Side-chain substitutions in a minibinder against a MarR family regulator

The surface covered by the binder was a largely helical face of a DNA-binding MarR family transcriptional regulator from Actinomycetes, where nonpolar side chains lay beside several arginines. The 76-residue minibinder met this face with its first and third helices.

Target sequence: MKGSTTTPATPLDDDALAAGWRDLMQRYQRLSCTLDRTLMSEHELTSSEFNVLEALCVAEPAELKMADLGTRVHLTQSALSRLVGRLEEAGLVHREMCPKDRRAVFARVTDSGRARYAEARPTQRSVLRAEVEAAEAPSTNAFLEACAALPADPADSSSS

Starting binder sequence: SSYSAIKRELLDYMRVFERLNDPENLEEAKRLYEKVEKAEKKAEEEGKVDELELDDFFQDVYNLLGKPVEKVMARQ

A model of the two together, with the target as the first chain:
């Protein structure tokens, strides 16, 4: 690979990418804070507790291994264990050893947990709807806009 | 209008996932876009909106909103 001075398409500037990345993270964090505030005020649930209840309620059967649950809700096992412990104290979830695999610990939603999820779900969806339907849709989208404004990747790019 | 907002968001995510070279999430965003388009056409033809289905689309968009952050951080 020698002698050619053909200039490849300019890659996205690292500083611009990092700034857009921070804006996307800020949008996500702001929405998460709104969810936490609204769910706690109206249903005595954090957003993470709601996510655990939802993951369990949509599973068939309505139970998951703790390892799988942590992956689905993006929590470490220690954070998940504390969160599930709080839900268990509230009677919304129960942990048990699986009868077929004595080393697996499963979380299963209770009837009270299903009811709490059913009551909270419209509230949670309403917050998400407001965010997506905002007239100036997504105001913190500098990263997404920068990506959308990039030209199509040139064929056989050699700028690796 | 709600369908249009969701589709616009999904188009933006497709471009992000292309730039991040994330074919799994790119395909998920495409699949959701097609599903939303079908639901939109059905609502237009029937003159009514399936509100439970529409609510779930808002959740699907929210799930994708966090994936660019999580995937880049998970990769390093």
């Amino acid at each position: 690979m020698k002698g050619s001075t053909t200039t490849p398409a300019t890659p996205l500037d690292d500083d611009a990418l990092a700034a857009g990345w921070r804006d996307l993270m800020q949008r996500y964090q702001r929405l998460s804070c709104t969810l936490d505030r609204t769910l706690m005020s109206e249903h005595e649930l954090t957003s993470s507790e709601f996510n655990v209840l939802e993951a369990l309620c949509v599973a068939e059967p309505a139970e998951l291994k703790m390892a799988d649950l942590g992956t689905r809700v993006h929590l470490t096992q220690s954070a998940l264990s504390r969160l599930v412990g709080r839900l268990e104290e509230a009677g919304l979830v129960h942990r048990e050893m699986c009868p077929k695999d004595r080393r697996a610990v499963f979380a299963r939603v209770t009837d009270s947990g299903r009811a709490r999820y059913a009551e909270a779900r419209p509230t949670q969806r309403s917050v998400l709807r407001a965010e997506v339907e905002a007239a100036e849709a997504p105001s913190t989208n500098a990263f997404l806009e920068a990506c959308a404004a990039l030209p199509a990747d040139p064929a056989d790019s050699s700028s690796s | 209008s709600s369908y249009s907002a969701i589709k616009r968001e999904l188009l933006d995510y497709m471009r992000v996932f292309e730039r991040l070279n994330d074919p799994e999430n790119l395909e998920e965003a495409k699949r959701l876009y097609e599903k939303v388009e079908k639901a939109e056409k059905k609502a237009e033809e029937e003159g009514k909106v399936d509100e439970l289905e529409l609510d779930d689309f808002f959740q699907d968009v929210y799930n994708l909103l966090g994936k660019p952050v999580e995937k880049v951080m998970a990769r390093q």

Structures and outcomes alike were computed, each verdict resting on how a structure prediction model scored the interface and not on any experiment. Every step made substitutions in the template, meaning the best binder design up to that point.

1. The first step changed D to M at position 55, in helix 3, where the aspartate had rested against target R125 and formed a salt bridge with R129. Predicted affinity was essentially unchanged, and the starting design remained the template. Methionine lay against both arginines, so its packing may have offset the lost charge pair.

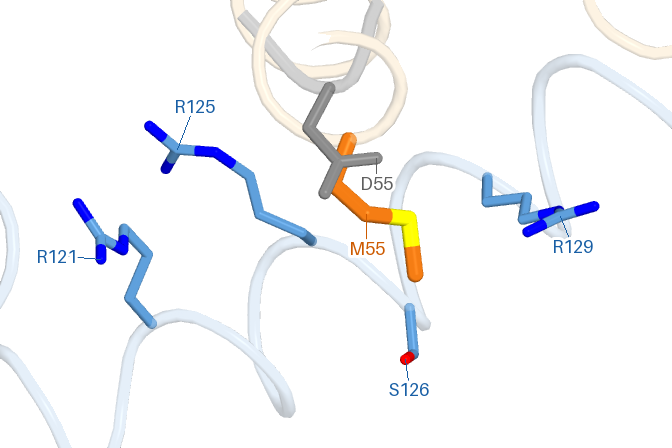
D to M at position 55 near target R125 and R129, with the old side chain gray, the new one orange and target residues blue. The close-ups each come from a single predicted structure, whose polar contacts are dashed; the text follows the consensus of the predictions, so the two can differ.

2. This step combined D to Y at position 12, D to E at position 56 and F to Y at position 58. The old residues had contacted, respectively, target L144, the R121 and R125 pair, and a patch comprising L128, R129 and V132. The modelled interface deteriorated. The variant could not be placed reliably, which left the cause unresolved.

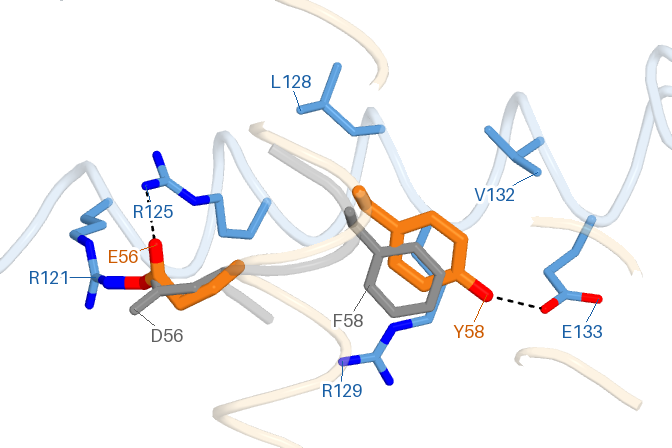
F to Y at position 58 and D to E at position 56, near target R121, R125, L128 and V132.

3. Helix 1 received Y to E at position 13 and R to E at position 19. The tyrosine had touched target L144, and the arginine target C147 and L150. The variant was inferior by the score and had no dependable binding geometry. Two carboxylates may have suited this nonpolar region poorly, although neither was tested alone.

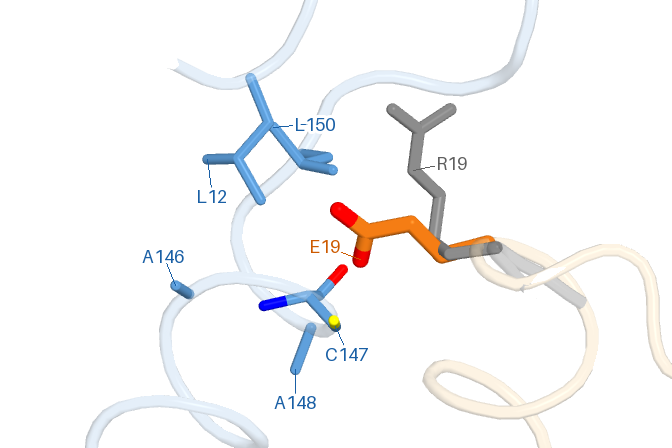
R to E at position 19, overlaid on the earlier design's pose, near target L12, C147 and L150.

4. Three substitutions came together: K to R at position 35, F to Y at position 58 and P to I at position 68. Binder K35, in helix 2, had lacked a stable partner, F58 had covered target L128, R129 and V132, and P68 had met target W21 and L24. Predicted affinity increased, and the variant became the template. Tyrosine kept the ring's packing and added a hydrogen bond to target E133, isoleucine only grazed target L24 and F143, and arginine made no lasting contact. No single substitution could be credited.

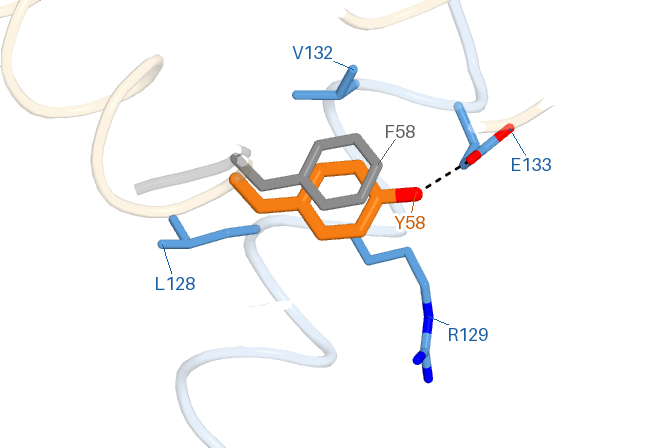
F to Y at position 58 among target L128, R129, V132 and E133.

5. The next variant carried S to R at position 2, V to W at position 72 and M to I at position 73. The serine had hydrogen-bonded to target E133, while the other two had leaned on target W21. Predicted affinity decreased. Arginine lost the hydrogen bond, tryptophan reached target L17, W21 and F143, and isoleucine met M25. Binder Y58 also left target L128, so the losses may have outweighed the broader tryptophan contact.

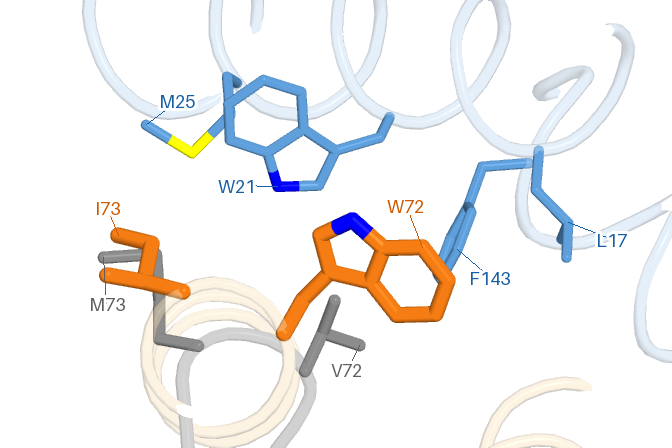
V to W at position 72 and M to I at position 73, with target L17, W21, M25 and F143.

6. I to L at position 6 accompanied D to V at position 12 and Y to H at position 58. Previously, isoleucine had brushed target V132, aspartate had touched L144, and tyrosine had covered the target patch around L128 while bonding to E133. The result scored as inferior to the template. Leucine settled against target V132 and valine against L144, while histidine kept the packing without the hydrogen bond. A smaller, more polar ring may have fitted less well, but its effect was not isolated.

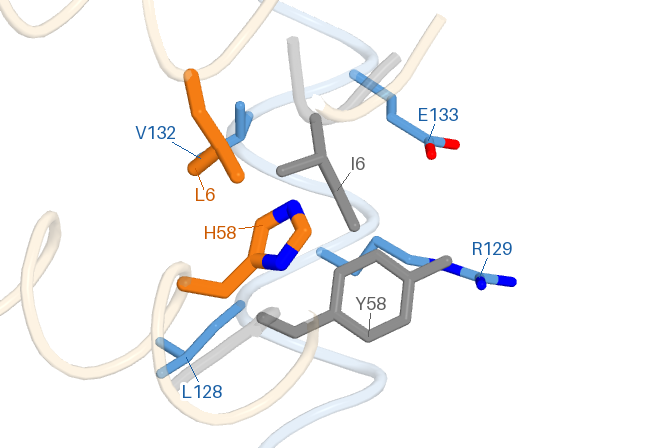
Y to H at position 58 and I to L at position 6, beside target L128, R129, V132 and E133.

7. S to N at position 1 altered the binder's amino terminus, which had made no persistent contact with the target. The modelled interface deteriorated. Asparagine also found no partner, and binder V16 gained contact with target C147, so the contacts did not explain the decline.

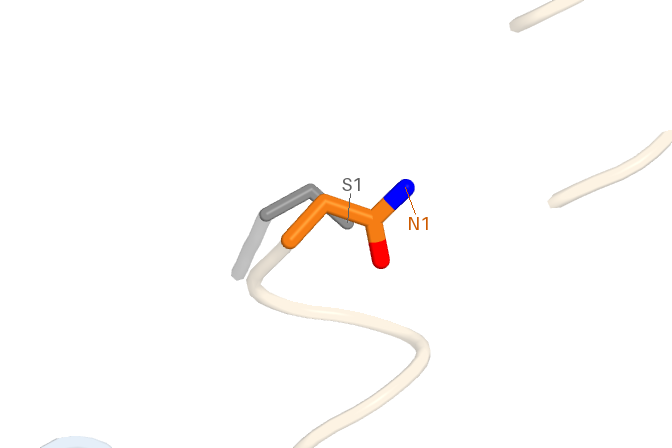
S to N at position 1, with no target residue near enough to be drawn.

8. Y to F at position 58 restored the starting residue where tyrosine had covered target L128, R129 and V132 and hydrogen-bonded to E133. The modelled interface improved, giving a new template. Phenylalanine lay against all these residues, while binder A5 gained contact with target V132 and binder V16 with target C147. The hydroxyl's bond perhaps did not repay the cost of removing it from water. By inference, the gain in step 4 had come from position 35, position 68 or both.

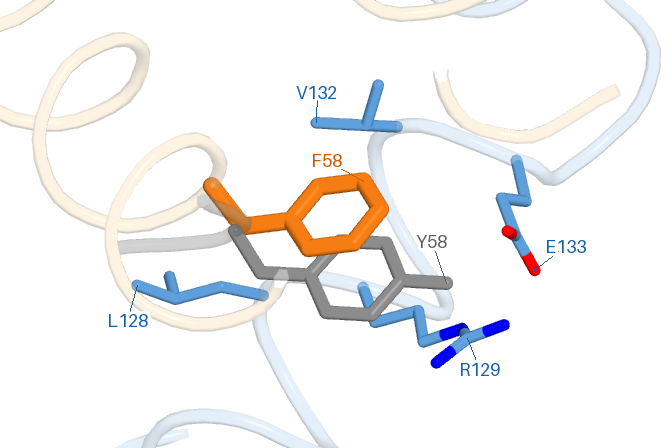
Y to F at position 58, with target L128, R129, V132 and E133.

9. M to I at position 14 was paired with G to E at position 66. The methionine had no regular target contact, and the glycine had scarcely reached target Y28. This variant was superior by the score, and both substitutions were carried forward. Glutamate packed against target Y28 and hydrogen-bonded to it, isoleucine stayed out of the interface, and binder R19 gained contact with target L12. Engaging the tyrosine was a plausible cause, though an indirect contribution from position 14 remained possible.

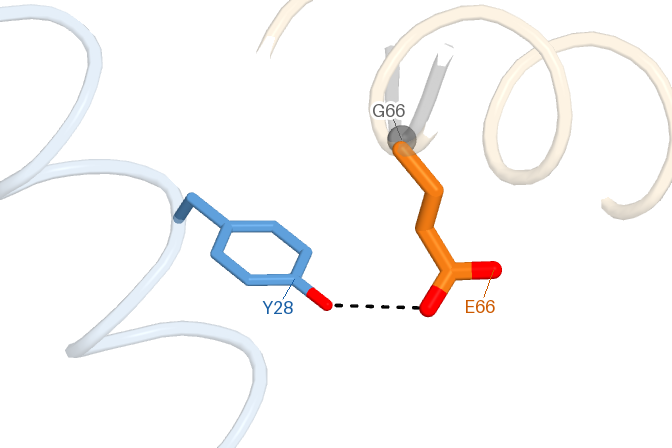
G to E at position 66 beside target Y28.

10. This step introduced S to D at position 2, E to W at position 9 and V to F at position 61. Serine had hydrogen-bonded to target E133, glutamate had formed a salt bridge with target R27, and valine had lightly touched target V132. Predicted affinity decreased sharply, and no reliable pose emerged. Repulsion between acids, loss of the salt bridge and crowding by the large rings were all possible causes.

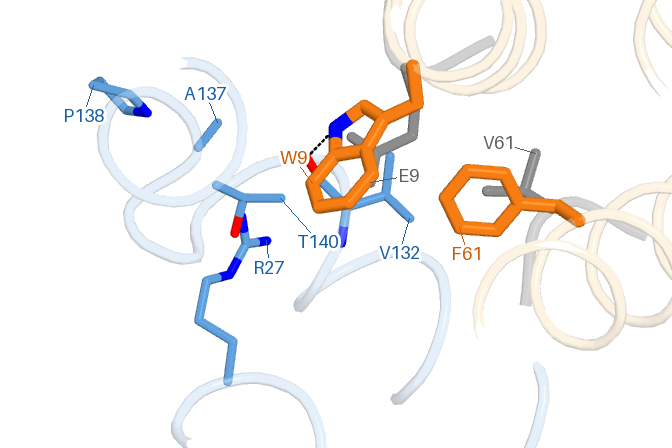
E to W at position 9 and V to F at position 61, near target R27, V132 and A137.

11. E to Q at position 37 removed a charge from a helix 2 site without consistent target contact. The score was about level, and the template was retained. Glutamine likewise had no partner, which probably explained the tolerance. Contacts of binder R19 with target C147 and binder L65 with target L24 disappeared at no evident cost.

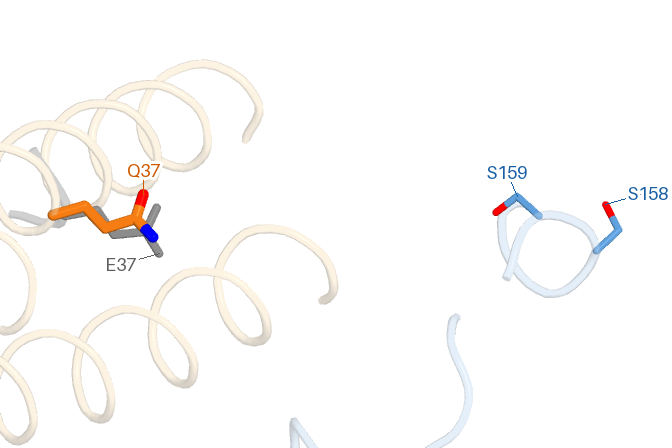
E to Q at position 37, with target S158 and S159.

12. Three conservative substitutions were made in helix 1: I to V at position 6, E to D at position 9 and R to K at position 15. The original residues had, respectively, skimmed target V132, paired with R27 and rested on P154. The modelled interface deteriorated. Valine and aspartate only brushed target V132, and lysine met target A148. The missing salt bridge to target R27 was a likely cause, though this step could not establish it.

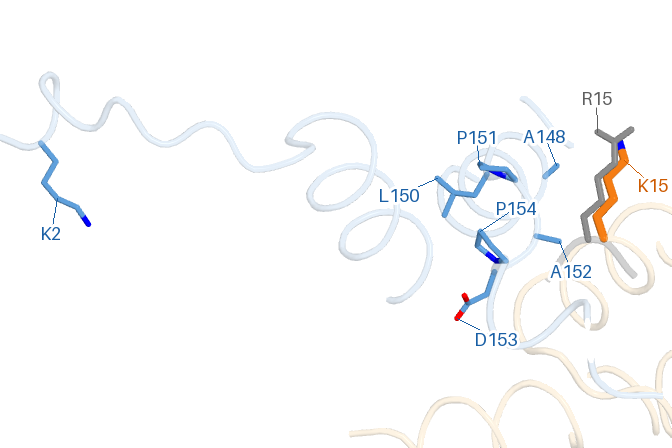
R to K at position 15 near target A148, L150 and P154.

13. A to R at position 5 enlarged a residue that had sat against target V132 and E133. The variant proved inferior by the score. Arginine touched target E133 and hydrogen-bonded to its backbone, but no longer packed against V132, and binder R19 lost target L12. A small side chain may have let helix 1 sit more snugly.

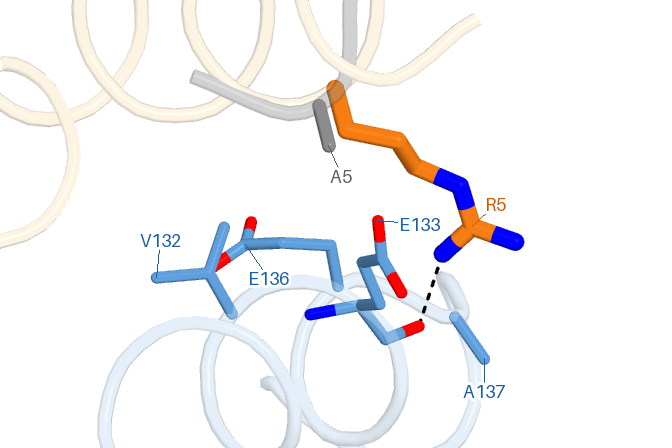
A to R at position 5 beside target V132, E133, E136 and A137.

14. L to F at position 54 placed a ring in helix 3 where leucine had made only marginal contact with target R129. The modelled interface deteriorated markedly, and the binder's placement became uncertain. So slight a contact hardly accounted for this; the ring may instead have disturbed the binder's own packing.

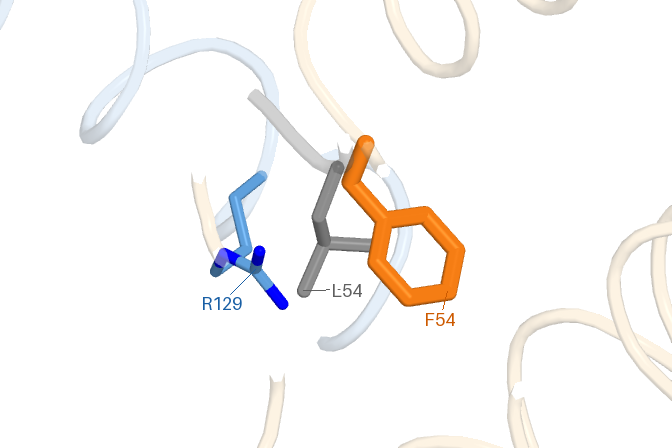
L to F at position 54 near target R129.

15. V to L at position 16 was combined with E to Q at position 37. The valine had contacted target F143, whereas the glutamate had lain outside the interface. Predicted affinity held roughly steady, and neither substitution was kept. Leucine reached both target F143 and L144, and glutamine remained unengaged, suggesting that extra nonpolar bulk here was tolerated but unrewarded.

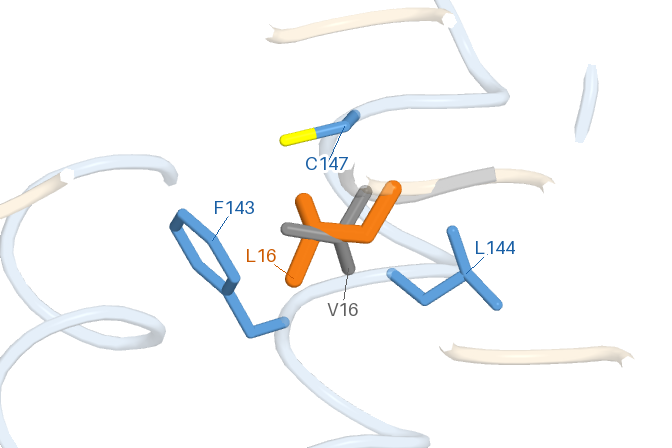
V to L at position 16, with target F143, L144 and C147.

16. E to D at position 9, now alone, shortened the side chain that had formed the salt bridge with target R27. Predicted affinity decreased. Aspartate lost the bridge and merely grazed target V132. Since the charge was preserved, glutamate's reach appeared to matter, in agreement with steps 10 and 12.

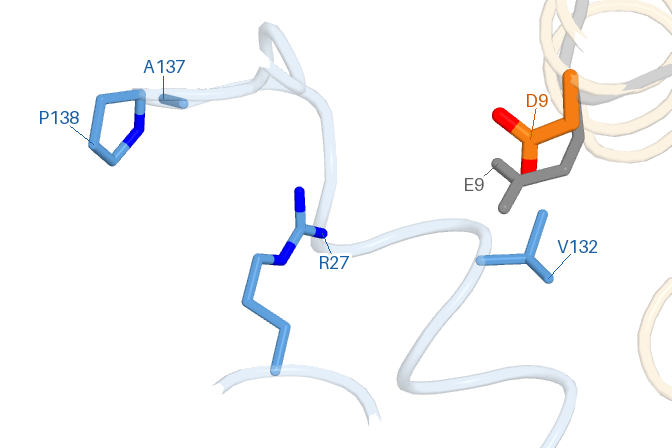
E to D at position 9 near target R27 and V132.

17. This step joined A to R at position 5, E to R at position 51 and Q to L at position 59. Alanine had touched target V132 and E133, and glutamate had paired with target R129. Glutamine had hydrogen-bonded to target Q124 and R125 while packing against R125 and L128. The variant was far inferior by the score. Binder R5 behaved as in step 13, R51 brought a like charge close to target R129, and leucine kept the packing without the hydrogen bonds. Repulsion and lost polar contacts probably compounded the penalty at position 5.

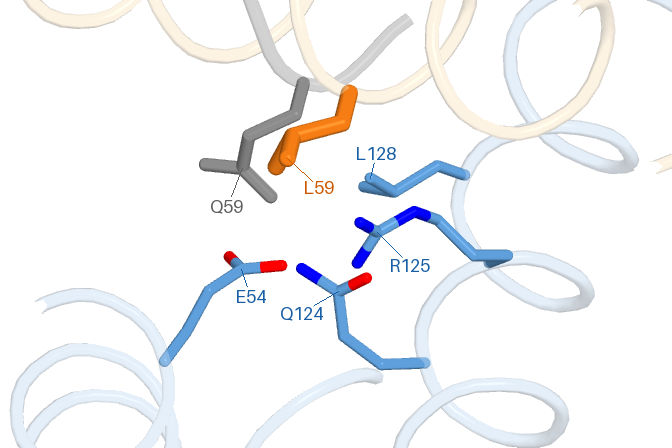
Q to L at position 59 among target E54, Q124, R125 and L128.

18. D to W at position 55 came with Y to R at position 62. The aspartate had engaged target R125 and R129, and the tyrosine had nestled among target Y28, L31, L35 and L128. A large decrease in predicted affinity followed, with no trustworthy pose. A charge in that nonpolar pocket was a plausible cause, although tryptophan's bulk could also have contributed.

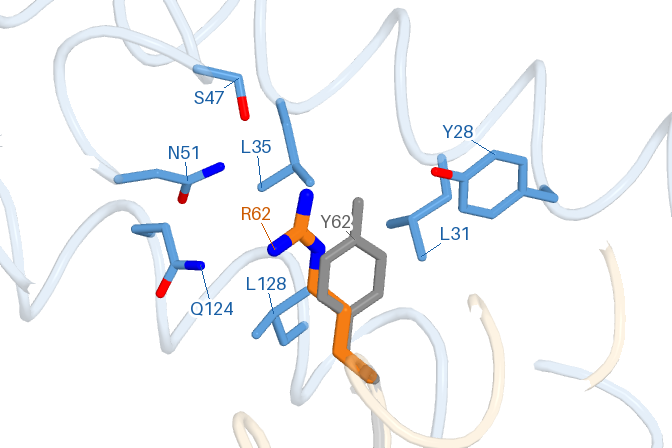
Y to R at position 62, overlaid on the earlier design's pose, among target Y28, L31, L35 and L128.

19. D to R at position 56 reversed the charge of a residue that had formed salt bridges with target R121 and R125. The modelled interface deteriorated severely. The new arginine hardly reached target R121, and binder R19, Q59 and L65 lost their packing against target L12, L128 and L24, respectively. Replacing attraction with repulsion probably loosened the wider interface.

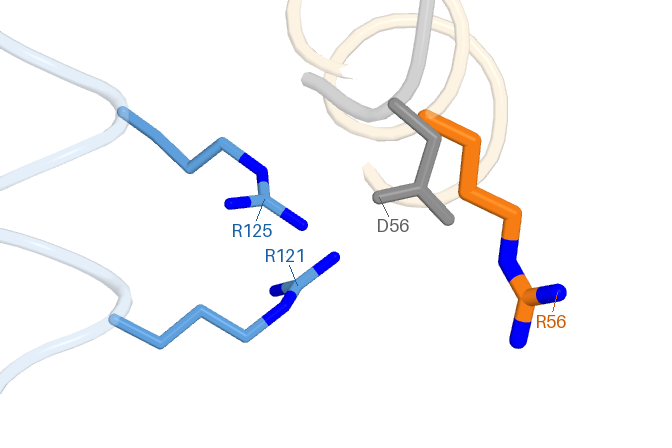
D to R at position 56 beside target R121 and R125.

The best design overall was the template from step 9, which was far superior to the start by the score. It carried M to I at position 14, K to R at position 35, G to E at position 66 and P to I at position 68, with phenylalanine restored at position 58.

Final binder sequence: SSYSAIKRELLDYIRVFERLNDPENLEEAKRLYERVEKAEKKAEEEGKVDELELDDFFQDVYNLLEKIVEKVMARQ

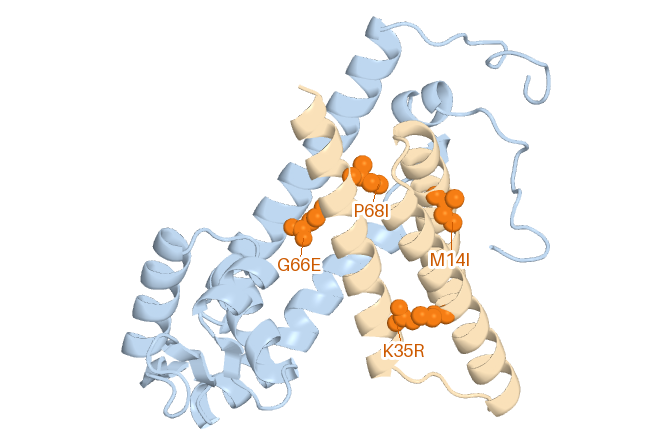
The whole final complex, with the target pale blue, the binder pale orange and side chains that differ from the start as orange spheres.

The predictions favored a binder whose third helix offered acidic residues at positions 51, 55 and 56 to target R121, R125 and R129, with binder Q59 supplying hydrogen bonds alongside. The evidence was clearest for D56, whereas position 55 also accepted methionine. On the nonpolar surface, phenylalanine was preferred to tyrosine at position 58, and the best design kept Y62 among the target's leucines and placed E66 against target Y28, although neither was tested alone. In helix 1, the predictions favored a small residue at position 5 and a glutamate long enough to reach target R27 from position 9, with valine or leucine at position 16. They disfavored positive charge facing the target's arginines, a shortened acid at position 9, phenylalanine at position 54, and polar replacements at positions 5 and 58, even those that added a hydrogen bond.